User: How does a nanobody grip a site where acidic and polar side chains surround a small hydrophobic patch on exposed strands? The target is transcriptional corepressor LEUNIG-like isoform X1 from Camellia sinensis, possibly just one domain.

Target: MNYFRCFLVTFSMFNCFYFKQSNGHTKPIHAVCWDPSGEYLASVSEDSVRVWTLGTGSEGDCVHELSCNGHKFHSCVFHPTYSSLLVIGCYQSLELWNMSENKTMTLQAHDGLIASLAVSTVTGLVASASHDKIVKLWK

Starting nanobody: QVQLQESGGGLVQPGGSLRLSCAASGSPVSEYIIGWYRQPPGKQREWVATITRSGRTVYADSVKGRFAISRDNAKNTVYLQMNDLKPEDTAVYYCNANRGKDNSWGQGTQVTVSS

Computed backbone of the complex, before any changes:
Amino acid sequence: MNYFRCFLVTFSMFNCFYFKQSNGHTKPIHAVCWDPSGEYLASVSEDSVRVWTLGTGSEGDCVHELSCNGHKFHSCVFHPTYSSLLVIGCYQSLELWNMSENKTMTLQAHDGLIASLAVSTVTGLVASASHDKIVKLWK
Amino acid sequence: QVQLQESGGGLVQPGGSLRLSCAASGSPVSEYIIGWYRQPPGKQREWVATITRSGRTVYADSVKGRFAISRDNAKNTVYLQMNDLKPEDTAVYYCNANRGKDNSWGQGTQVTVSS
């Protein structure tokens, strides 16, 4: 009975599953984000962004990777409407990685570290928050 | 460092098959994430399929069930088997080898699907 299952939602419904990346990042991971479909997970270290497929197991395979070209990476979100576009927050810039074309573009966005990114699927907006004390909205 | 050469393109009728090859030299293909991309006439390049370093494969929705990517490490070559071809599969097909900053493209091979 579905009503009983909803009422009995407890700590046992929040479990740890291992996602092994033994050959992945060599530096601390700062951020992770899911694509809208839930099929891919992106992870960010200062030197690389890696995109993983979950496949059929607890171990992911890296299907895309982008190395730092001098703009250390800190944060990421998948764009809410362009499914192949990963928005990456850096020290003053956004790196826009179009994985479908395998191309990047750098956008000067803030006067400080872009510490956090958020998306609104309803409006199609991306928000960037920076140590410069500014929140910017992008569409 | 890695050099890529595509081959196997051509003219084929709808419903037909082709196998593309991406021959690599200079470095082992197994050290790279290898992808096939295509550029239809008048459109931007789009991702088709990827084979990971461990050999797992992923596909764009438009080709799932019809295309198969594979790798032969002994021949240092990656293949794209294309079955049940449709006119919308007409494009120049490129292979890409990605190992961080080492990101190489082949020159492409034309696939034309028409009656």

Model: It must cover the patch while replacing the hydrogen bonds that polar groups make with water. Here, nanobody loops CDR1 and CDR2 meet the target strand from Asp61 to Glu65, CDR3 reaches Glu65 and beyond, and the framework rests against target Ser100 to Asn102. Numbering is sequential along each chain. All structures and effects on binding are computed, not measured.

User: The first mutant has tyrosine in place of Val58, which touches target Val63, and tryptophan in place of Asn96, which hydrogen-bonds to target Asn102. Which binds more tightly, mutant or start?

Model: The mutant, by prediction, and it becomes the running best. Tyr58 keeps Val63 and adds hydrogen bonds to target Thr53 and Asp61, Trp96 lies against Asn102, and binder Thr52 gains a bond to Asp61. Broader coverage may help, but neither mutation can take sole credit.

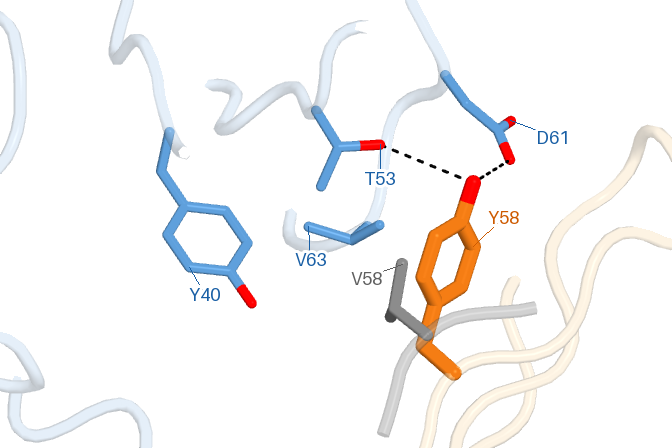
Tyrosine in place of Val58 near target Thr53, Asp61 and Val63, with the old side chain gray, the new orange and target residues blue. Dashes in these pictures mark polar contacts in a single prediction; the text follows the consensus of the predictions, so the two can differ.

User: Lys101 bonds to target Ser67 through its backbone. If the running best acquires isoleucine in its place, which way would binding move?

Model: Downward, most likely, with no reliable pose predicted. Branching near the backbone might disturb the loop.

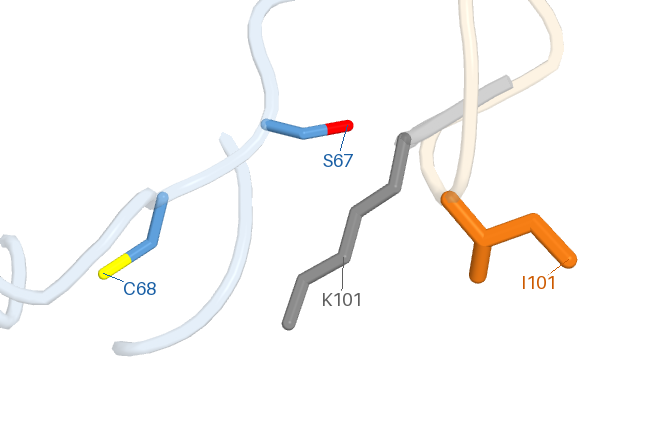
Isoleucine in place of Lys101, near target Ser67 and Cys68.

User: With arginine in place of Lys101, keeping the charge, is binding more or less avid?

Model: Less avid, the prediction suggests. Arginine bonds to the target's Ser67 backbone, touches Leu66 and Asn69, and forms a salt bridge with Glu95. However, framework contacts with target Glu101 and Asn102 are lost, which may outweigh those gains.

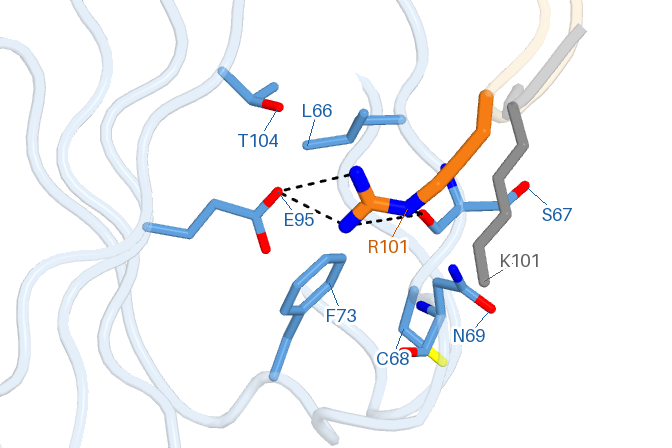
Arginine in place of Lys101 near target Ser67, Asn69 and Glu95, with the old binder laid onto the new pose.

User: Tyr58 hydrogen-bonds to target Thr53 and Asp61. Does tryptophan in its place bind more tightly than the running best?

Model: The running best is predicted to be far tighter, and the mutant has no dependable pose. The larger ring probably cannot reproduce the hydroxyl's bonds.

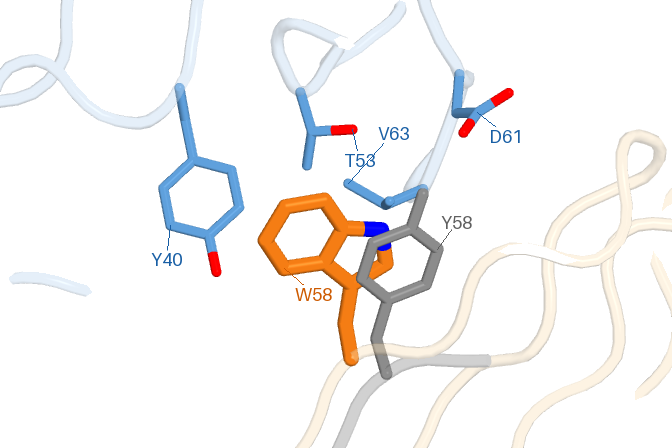
Tryptophan in place of Tyr58, near target Thr53, Asp61 and Val63.

User: Suppose glycine goes in place of Ser54, another partner of target Asp61. Where does binding go?

Model: Sharply downward in the model, leaving the pose uncertain. Glycine removes a hydroxyl suited to that carboxylate and may also loosen CDR2.

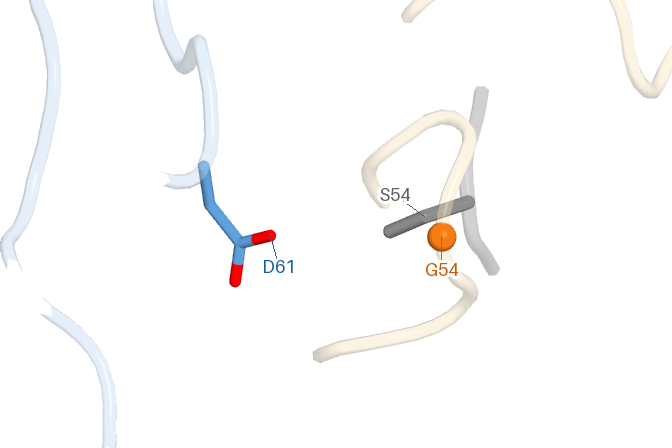
Glycine in place of Ser54, near target Asp61.

User: Asn98 bonds to the backbone of target Glu65. Is binding more or less avid with tyrosine in its place?

Model: Much less, by prediction, and no convincing complex emerges. A bulky ring plausibly lacks room this close to the strand.

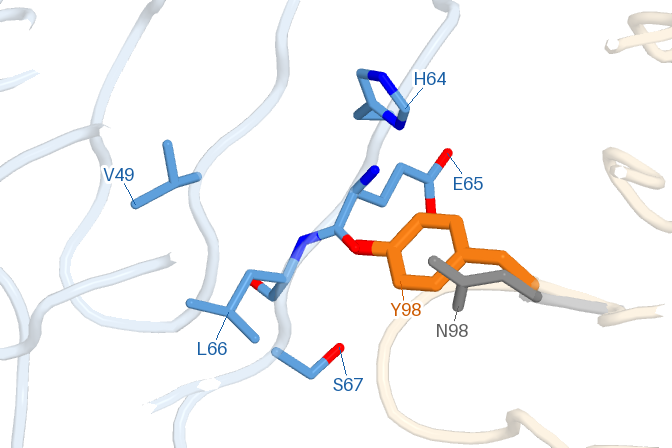
Tyrosine in place of Asn98 near target His64 to Ser67, laid onto the earlier design's pose.

User: Gly100 bonds through its backbone to target Glu65 and Ser67. Which is tighter, histidine in its place or the running best?

Model: Neither; they look equivalent computationally, so glycine stays. Histidine bonds to Ser67 and touches target Asp47, perhaps offsetting the lost Glu65 bond.

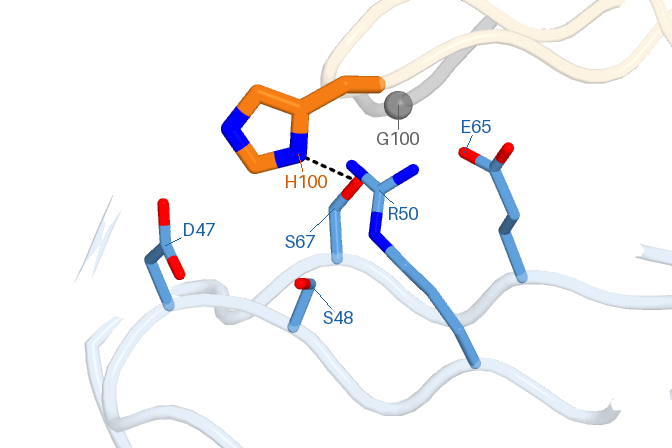
Histidine in place of Gly100, near target Asp47, Glu65 and Ser67.

User: Ile33 lies across target Cys62 through Glu65. Which way would threonine in its place move binding?

Model: Far downward, the model suggests, with no trustworthy pose. Smaller and more polar, threonine probably covers the patch around Val63 poorly.

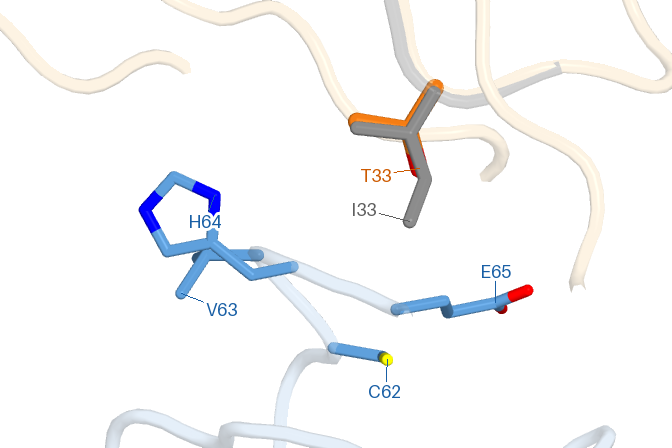
Threonine in place of Ile33 near target Cys62 to Glu65, laid onto the earlier design's pose.

User: After serine goes in place of Asn98, the partner of the target's Glu65 backbone, is binding more or less avid?

Model: Much more avid, by prediction, making this the running best. Ser98 both hydrogen-bonds to Glu65 and nestles against it, although Tyr58 loses its bond to target Thr53. A short polar side chain seems to fit here better than asparagine or tyrosine.

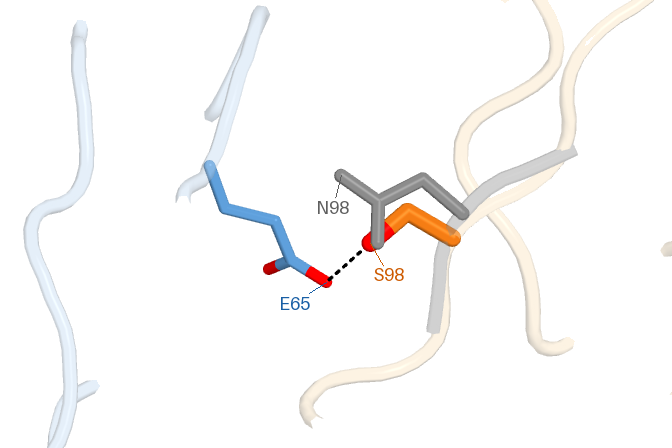
Serine in place of Asn98, beside target Glu65.

User: Asn103 has no lasting contact with the target. How does aspartate in its place compare with the running best?

Model: The running best is computed to bind far more tightly, and the mutant's pose is unresolved. Contacts do not explain this; added negative charge near an acidic site is one possibility.

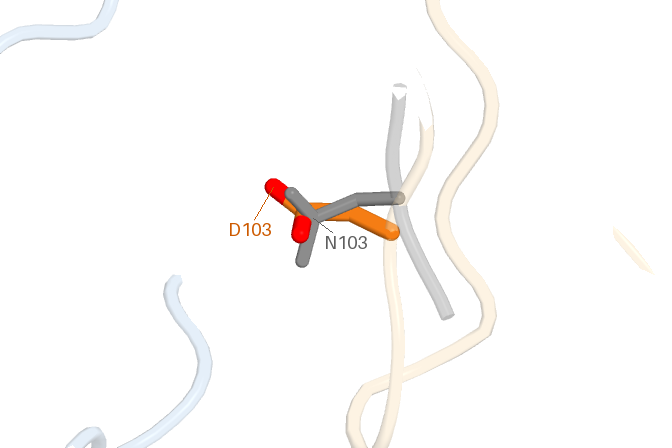
Aspartate in place of Asn103, with no target residue close enough to draw.

User: Tyr58 now covers target Thr53, Asp61 and Val63, bonding to Asp61. Where would glutamine in its place take binding?

Model: Steeply downward, most likely. In the model, glutamine bonds to target Tyr40 but gives up all those contacts. Polarity alone apparently cannot replace the ring.

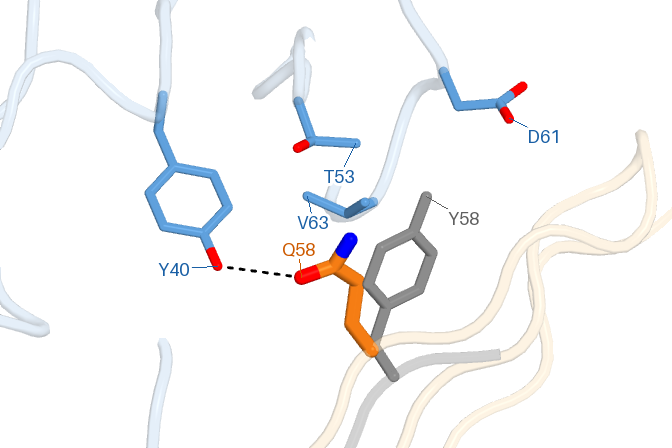
Glutamine in place of Tyr58, near target Tyr40, Thr53, Asp61 and Val63.

User: With serine in place of Gly100, whose backbone holds target Glu65 and Ser67, is binding more or less avid?

Model: Far less, it is predicted, with no settled pose. Since histidine is tolerated, size cannot be the whole explanation, and the contacts leave the cause open.

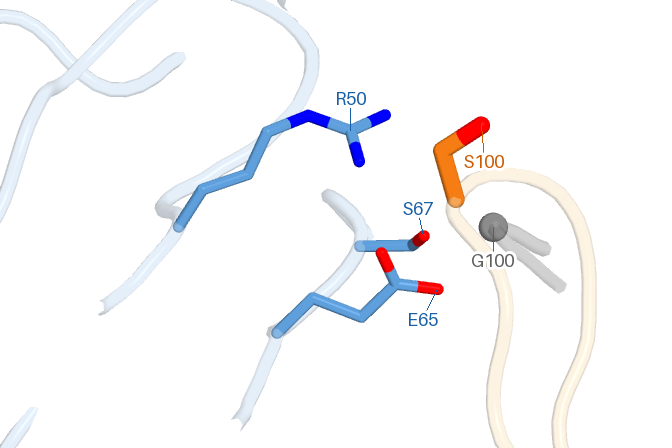
Serine in place of Gly100 near target Arg50, Glu65 and Ser67, laid onto the earlier design's pose.

User: Arg56 starts with a salt bridge to target Asp61 but now only rests against it. Which is tighter, glycine in its place or the running best?

Model: The glycine mutant, by prediction, and it is carried forward. Gly56 only grazes Asp61, while binder Tyr37 gains contact with target Ser100. With Thr52, Ser54 and Tyr58 already bonding to Asp61, a long, flexible arginine may cost more than it contributes.

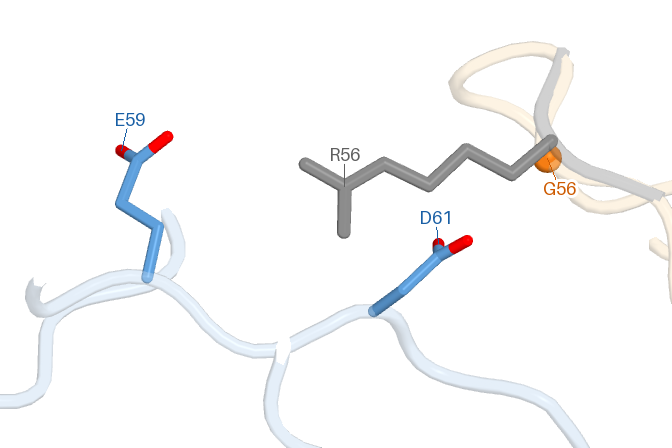
Glycine in place of Arg56, near target Glu59 and Asp61.

User: Imagine asparagine in place of Ser98, which holds target Glu65, together with serine in place of Lys101, whose backbone holds target Ser67. Which way does binding move?

Model: Far downward in the prediction. Asn98 bonds to the Glu65 backbone and position 101 keeps its bond, but binder Tyr37 loses one to target His64. This fits the earlier preference for Ser98, though either mutation could contribute.

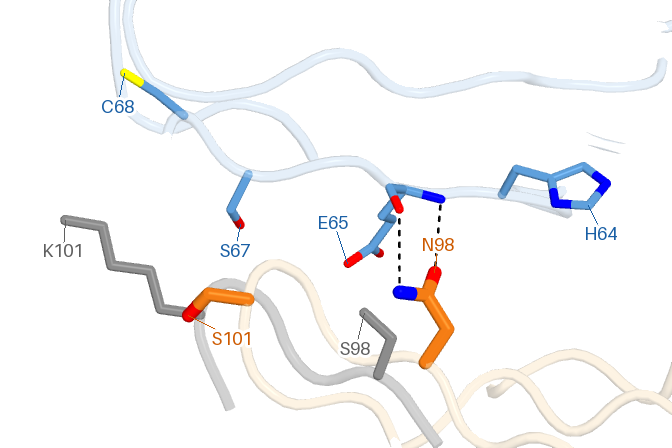
Asparagine in place of Ser98 and serine in place of Lys101, near target His64, Glu65 and Ser67.

User: Thr52 and Tyr58 both bond to target Asp61 and touch Val63. Is binding more or less avid with valine in place of Thr52 and phenylalanine in place of Tyr58?

Model: Much less, as modelled, and no credible pose appears. The shapes are similar but both hydroxyls are gone, suggesting that Asp61 needs polar partners. Their separate contributions remain unknown.

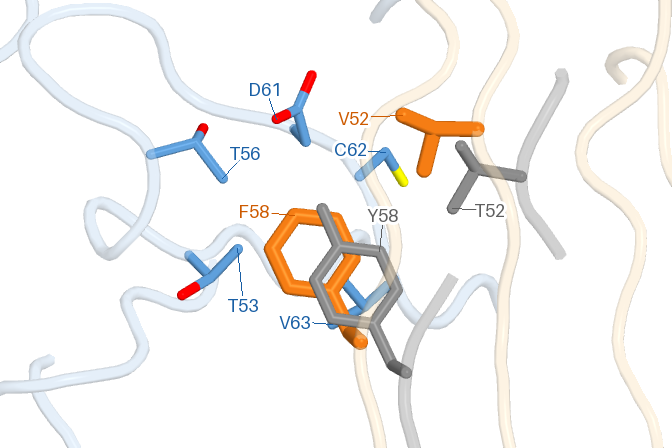
Valine in place of Thr52 and phenylalanine in place of Tyr58, near target Asp61 and Val63.

User: With Ser98 and Gly56 present, how does tryptophan in place of Tyr58, that partner of target Asp61, compare with the running best?

Model: The running best is again predicted to be tighter. Tryptophan touches target Thr53 and Val63 but loses Asp61, so a ring alone seems insufficient.

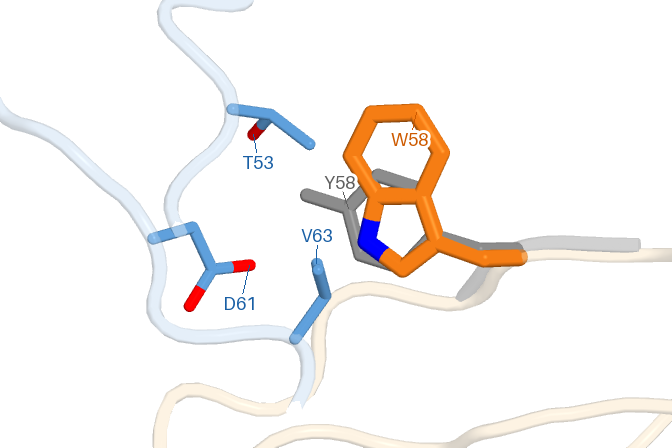
Tryptophan in place of Tyr58, near target Thr53, Asp61 and Val63.

User: Which design is best overall?

Model: The one with glycine in place of Arg56, tyrosine in place of Val58, tryptophan in place of Asn96 and serine in place of Asn98. It has a confidently modelled interface and is predicted to bind far better than the start.

Final nanobody: QVQLQESGGGLVQPGGSLRLSCAASGSPVSEYIIGWYRQPPGKQREWVATITRSGGTYYADSVKGRFAISRDNAKNTVYLQMNDLKPEDTAVYYCWASRGKDNSWGQGTQVTVSS

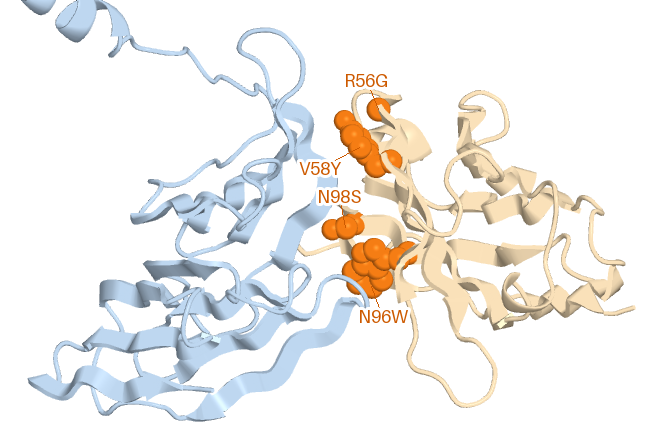
The final complex, with the target pale blue, the binder pale orange and side chains that differ from the start as orange spheres.

User: What does this target want from a binder?

Model: The predictions favor hydroxyls around target Asp61, supplied by Thr52, Ser54 and Tyr58, and hydrophobic cover over target Val63 from Ile33 and the Tyr58 ring. Glycine suits binder position 56 better than arginine. At target Glu65 they favor a small polar Ser98, alongside a salt bridge from Arg53. Gly100 and Lys101 hold target Ser67 through their backbones, with histidine tolerated at 100.

Binder Tyr37, Gln44, Arg45, Trp47, Trp96 and Trp105 meet target Ser100 to Asn102, although none is tested alone.

The predictions argue against stripping hydroxyls from CDR2, replacing Tyr58 with tryptophan or glutamine, and putting threonine at 33, bulk at 98, serine at 100, isoleucine or arginine at 101, or aspartate at 103. A new salt bridge is not enough if contacts elsewhere in the interface are lost.